User: The target is the Spore coat protein U/FanG domain-containing protein from Sphingomonas.

Target sequence: MSCCAQSWELPMAINNMRVQFALASALGLTAFVGLPASAQSTGTTIAANAEVTESCVVTSTALQFGGADVTDGAAHAGTGGLDVMCTSGTAWTATADVGTGANATMALRGMTSTGGGGQKLNYVLYNDNTTTSPWGDGTAGSSPITGTGTGVVVPIVLAGSIPLGQTNAPAGTYADVVQVTVNY

Starting minibinder: MSPEAMLLILRSMKVVELALENQKKRGAEADFMREVKIKQLRRYLEELEEFAREPAREMLSLLDRYAKSSPDDPKNVEILKEIYEKLEYLRDNN

Expert: Every structure and every effect on binding here comes from computational prediction, and none is measured.

User: Is complex formation favoured or disfavoured by the binder substitution L10A?

Expert: Neither; predicted formation is essentially unaffected, so the starting design remains the current lead. Leu10, on the binder's first helix, only grazes the target's Pro155, as does alanine, while binder Leu7 settles against target Val153. The larger side chain seems dispensable.

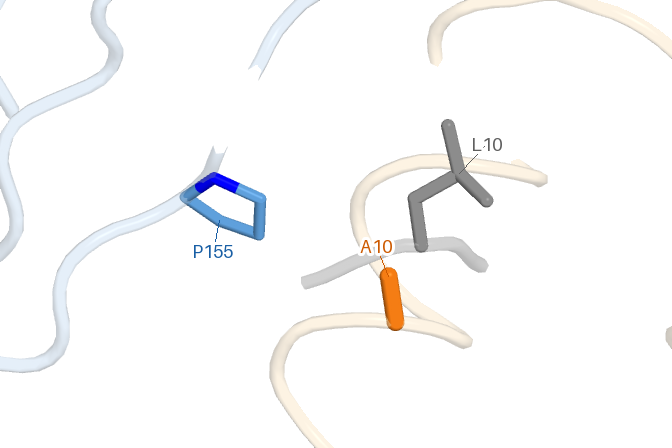
L10A beside target Pro155, with the old side chain gray, the new one orange and the target blue. Here and below, any dashes link polar atoms that lie close in one sampled model; some don't hold up in repeat predictions, and the text doesn't count them.

User: I need a binder at least as good as the current lead. Does K39N clear that bar?

Expert: No, it is predicted to fall far short. Lys39, on the binder's second helix, hydrogen bonds to the target's backbone at Phe65 and Ala77 and lies against Ala77 and Thr79. The variant cannot be placed reliably, perhaps because asparagine is too short to reach this patch.

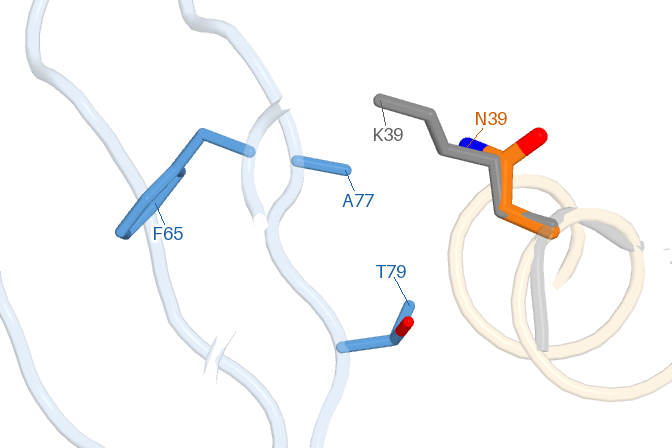
K39N laid onto the earlier design's pose, with target Phe65, Ala77 and Thr79.

User: Is the K14F variant a stronger binder?

Expert: No, it is predicted to be weaker. The binder's Lys14, on the first helix, rests against target Val157, and phenylalanine leaves the binding mode uncertain. A rigid ring may fit poorly where a flexible, charged chain sits.

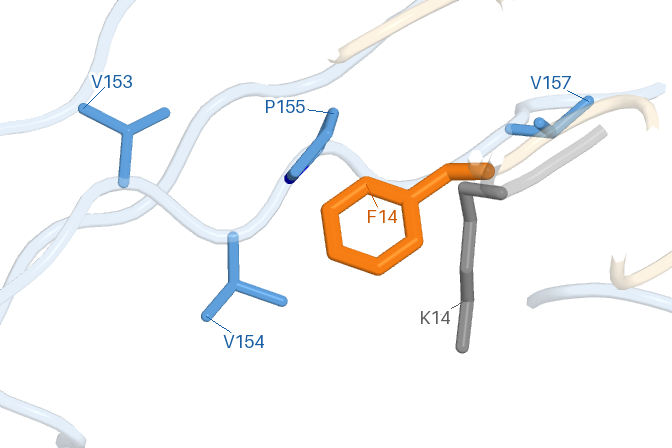
K14F with target Val153, Val154, Pro155 and Val157.

User: Does V15A favour or disfavour the complex?

Expert: Neither; the prediction hardly moves, and the current lead stays. Val15, on the binder's first helix, touches target Val157, whereas alanine makes no lasting contact. That interaction appears to contribute little.

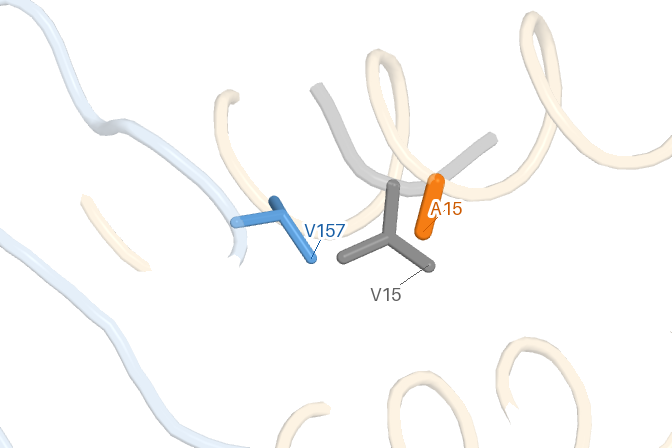
V15A with target Val157.

User: Is L7K/L18S at least as good as the current lead?

Expert: No, its predicted binding falls far short. On the binder's first helix, Leu7 skims target Asp83 and Val153, and Leu18 leans on target Asn129. With both made polar, no dependable arrangement emerges. Lost hydrophobic surface could be responsible, but neither substitution can be singled out.

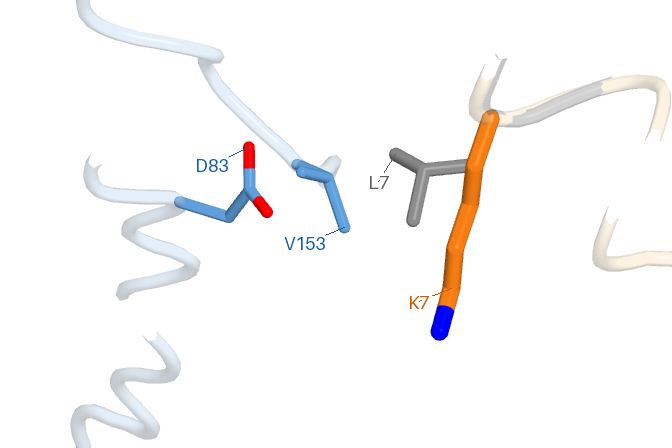
L7K laid onto the earlier design's pose, with target Asp83 and Val153.

User: Does M33L make a stronger binder?

Expert: Yes, it is predicted to be stronger, and it becomes the current lead. Met33, on the binder's second helix, lies along the target loop at Asn129, Thr130 and Thr131. Leucine keeps only the Asn129 contact, so the contacts alone do not explain the gain. A less flexible side chain may be easier to hold in place.

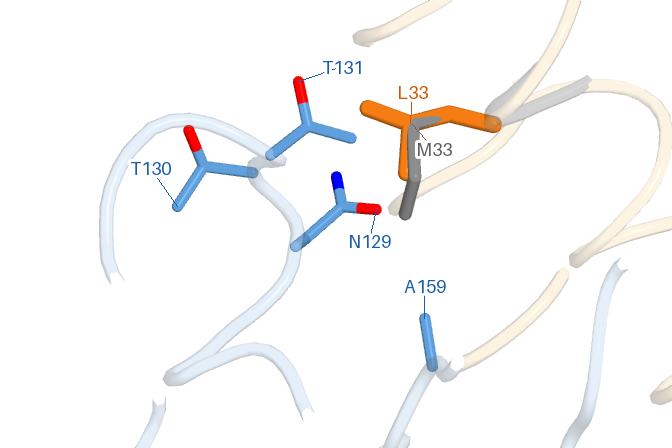
M33L with target Asn129, Thr130, Thr131 and Ala159.

User: Is complex formation favoured or disfavoured by P3M/K37Y?

Expert: Strongly favoured in the prediction, and both substitutions join M33L in the current lead. Binder position 3, on the first helix, has no persistent target contact either way. Position 37, on the second, trades a hydrogen bond with target Asn129 for packing against Val157. The binder's Arg11, Lys39 and Gln40 also gain packing with target Pro155, Thr79 and Gly80, respectively. An aromatic ring plausibly suits the hydrophobic valine, though its effect is not separated from that of P3M.

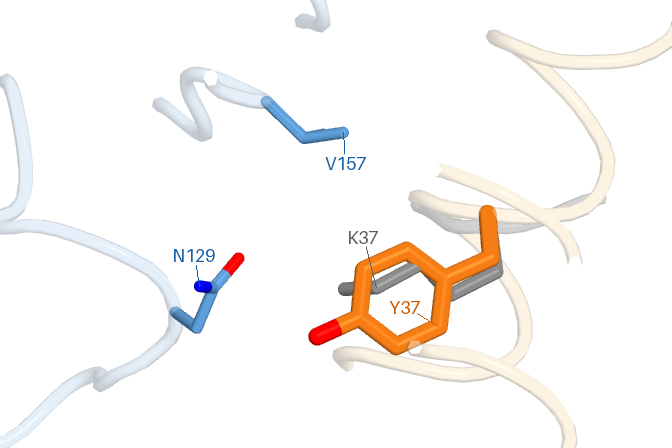
K37Y with target Asn129 and Val157.

User: Does K14L at least match this new lead?

Expert: No, it is expected to fall far short. Binder Lys14 now sits against target Pro155, and with leucine the complex has no well-defined geometry. Hydrophobic bulk apparently cannot stand in for lysine.

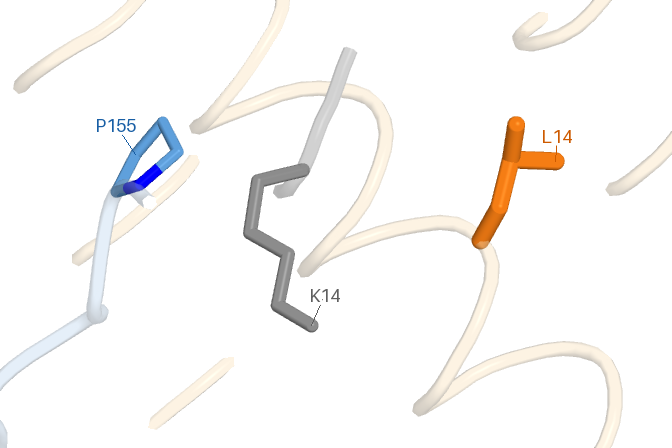
K14L laid onto the earlier design's pose, with target Pro155.

User: Is the L18A variant a stronger binder?

Expert: No, its computed binding is much weaker. Binder Leu18 spans target Asn129 and Val157, while alanine only brushes Asn129. Binder Lys39 also loses its packing with target Thr79. Leucine probably fills the space between the target's loop and strand.

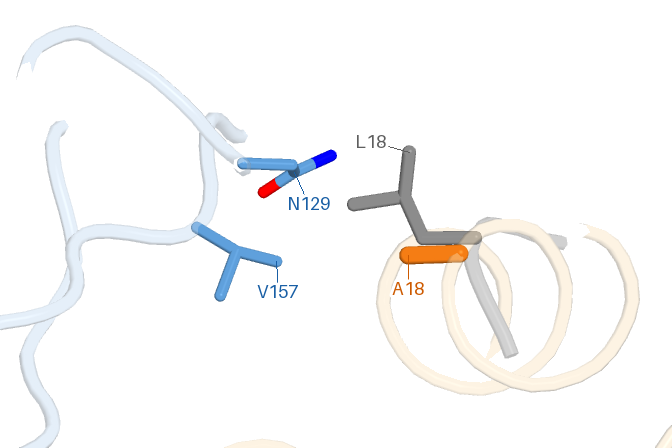
L18A with target Asn129 and Val157.

User: Does Q40A favour or disfavour complex formation?

Expert: It is predicted to favour it, and is carried into the current lead. Gln40, on the binder's second helix, hydrogen bonds to target Thr79 and the Gly80 backbone and presses against both residues. Alanine simply rests on Thr79. Binder Lys39 gains a hydrogen bond to the target's Phe65 backbone, while it and binder Val36 stop packing against Thr79. A small side chain may sit more comfortably on this glycine-rich strand, and glutamine's bonds may not repay the cost of burying its amide.

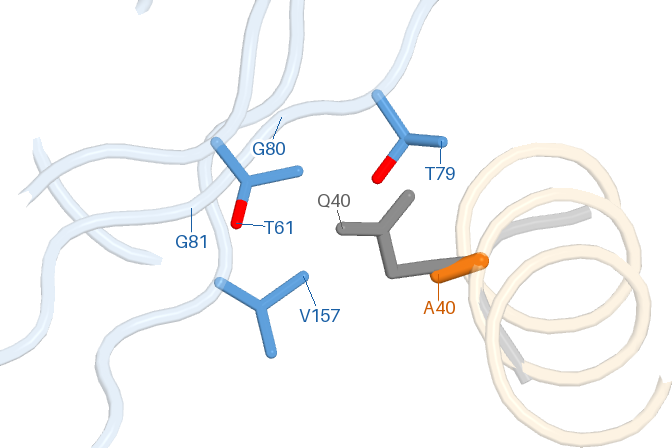
Q40A with target Thr61, Thr79, Gly80, Gly81 and Val157.

User: Does L10V clear the bar set by the current lead?

Expert: Yes, it roughly matches it in predicted binding, but is not carried forward. Valine at binder position 10 meets target Pro155 more fully than leucine does, to no evident benefit. As with alanine, the position looks tolerant.

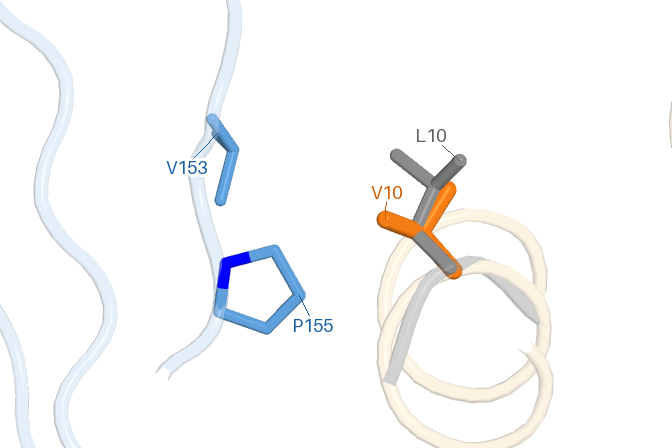
L10V with target Val153 and Pro155.

User: Is L7A/L18F a stronger binder?

Expert: No, it is modelled as far weaker. Binder Ala7 still skims target Asp83 but no longer Val153, and binder Phe18 keeps leucine's partners, Asn129 and Val157. These modest changes do not explain the drop. The ring may fit awkwardly, but L7A could also contribute.

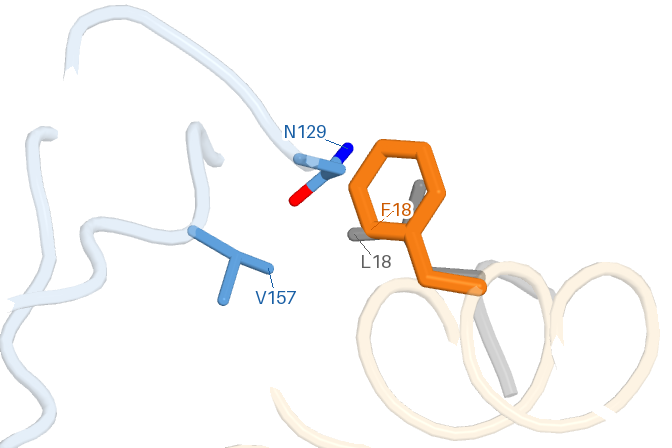
L18F with target Asn129 and Val157.

User: Is the complex favoured or disfavoured by E29L?

Expert: Disfavoured, according to the prediction. Glu29, on the binder's second helix, hydrogen bonds to the side chain and backbone of target Thr131. Leucine retains the packing there but cannot form those bonds. New contacts from binder Leu7 to target Asp83 and binder Tyr37 to target Asn129 apparently do not compensate.

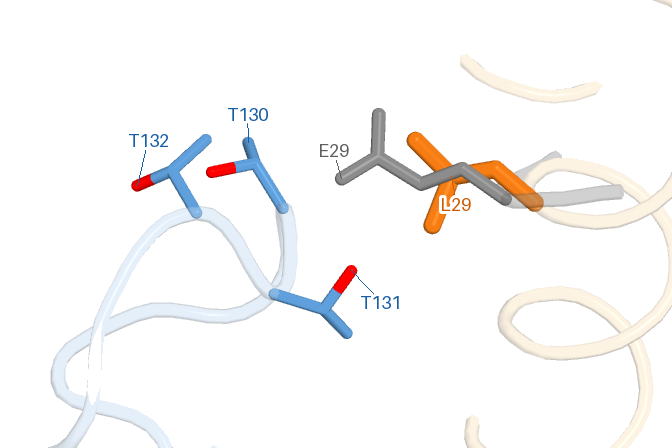
E29L with target Thr130, Thr131 and Thr132.

User: Is K14I at least as good as the current lead?

Expert: No, the prediction puts it far behind. Where binder Lys14 lies against target Pro155, isoleucine yields no trustworthy placement. Together with phenylalanine and leucine, this suggests that lysine's charge or flexibility matters, although no charged partner is evident.

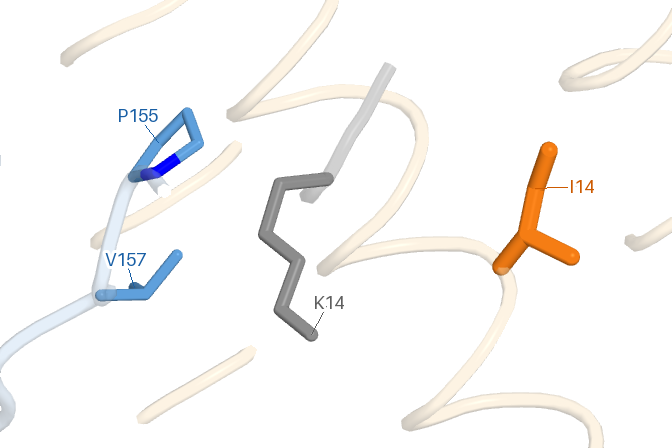
K14I laid onto the earlier design's pose, with target Pro155 and Val157.

User: Does K39M give a stronger binder?

Expert: No, it is predicted to bind about as well, and the current lead keeps lysine. Methionine gives up the hydrogen bonds to the target's Phe65 and Ala77 backbone and nestles against Ala77. Given the asparagine result, length may matter more than charge here, although that trial involves an earlier design.

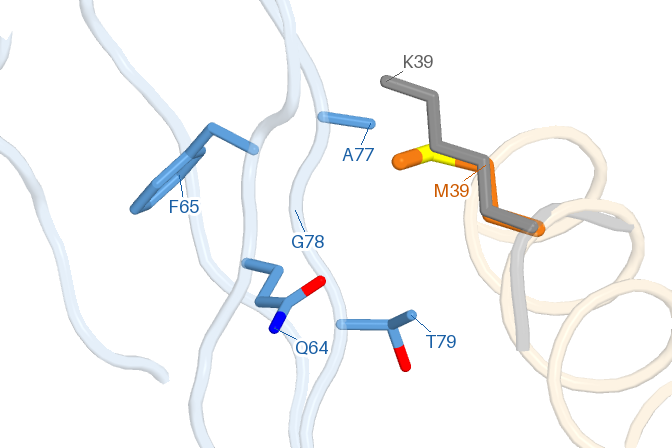
K39M with target Gln64, Phe65, Ala77, Gly78 and Thr79.

User: Is complex formation favoured or disfavoured by K14P?

Expert: Heavily disfavoured in the prediction. Proline scarcely reaches lysine's partner, target Pro155, and binder Tyr37 loses target Val157. Proline may distort the helix, besides removing whatever lysine supplies that the other replacements lack.

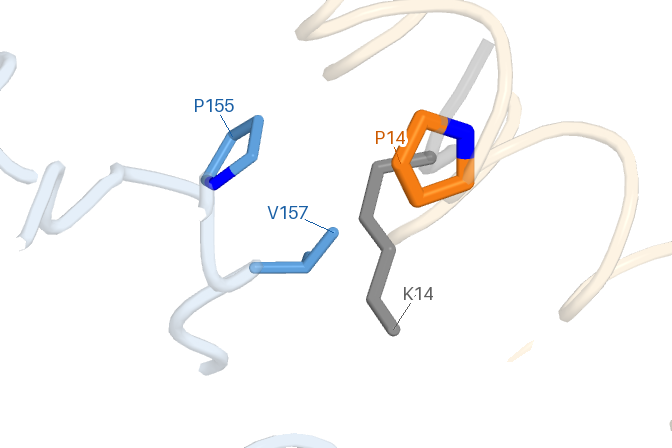
K14P with target Pro155 and Val157.

User: Does R11M at least match the current lead?

Expert: No, it is expected to fall far short. Arg11, on the binder's first helix, forms a salt bridge with target Asp83, hydrogen bonds to Thr61 and lies against Pro155. Methionine retains only the Pro155 contact, and binder Tyr37 comes away from target Val157. Arginine's charged tip seems to anchor this region.

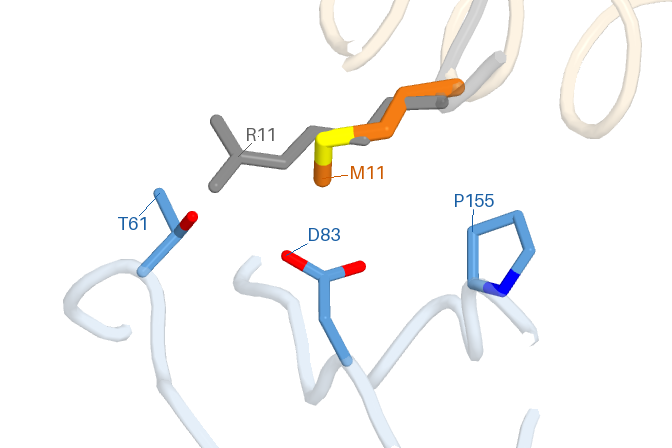
R11M with target Thr61, Asp83 and Pro155.

User: Is the R11Y variant a stronger binder?

Expert: No, it is predicted to be much weaker. Tyrosine hydrogen bonds to target Asp83 and sits against it and Pro155, but the salt bridge and the Thr61 bond are gone. Binder Tyr37 again loses target Val157. A neutral hydrogen bond appears to be a poor replacement for the charge pair.

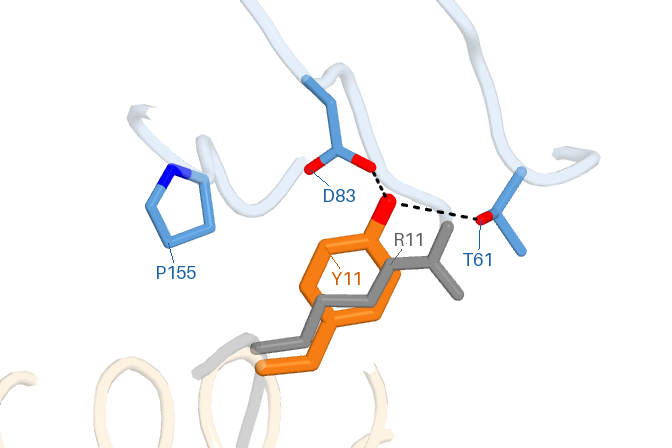
R11Y with target Thr61, Asp83 and Pro155.

User: Which design is best overall?

Expert: The one carrying P3M/M33L/K37Y/Q40A. It is predicted to bind far better than the starting design, with a confidently modelled interface.

Final sequence: MSMEAMLLILRSMKVVELALENQKKRGAEADFLREVYIKALRRYLEELEEFAREPAREMLSLLDRYAKSSPDDPKNVEILKEIYEKLEYLRDNN

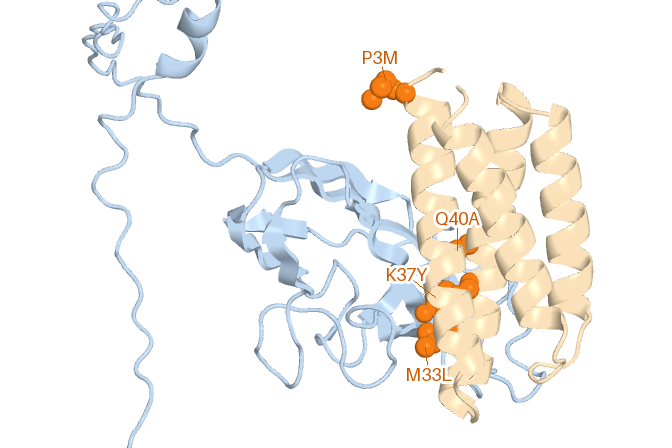
The whole final complex, with the target pale blue, the binder pale orange and side chains that differ from the start as orange spheres.

User: What does this target want from a binder?

Expert: On the binder's first helix, the predictions favour arginine at 11 for target Asp83 and Thr61, lysine at 14 beside target Pro155, and leucine at 18 across target Asn129 and Val157.

On the second helix, they favour glutamate at 29 to hydrogen bond with target Thr131, leucine at 33 against target Asn129, a long side chain such as lysine or methionine at 39 by target Ala77, and a small alanine at 40 over target Thr79. Binder Tyr37, against target Val157, is favoured in combination with Met3. The binder's Phe32, Glu35, Val36, Arg43 and Tyr44 also make contact, but their preferences are untested.

Binder positions 10 and 15 tolerate the smaller side chains tried. The predictions argue against neutral replacements at 11, hydrophobic residues or proline at 14, shrinking Leu18, removing the hydrogen bonds at 29, and asparagine at 39.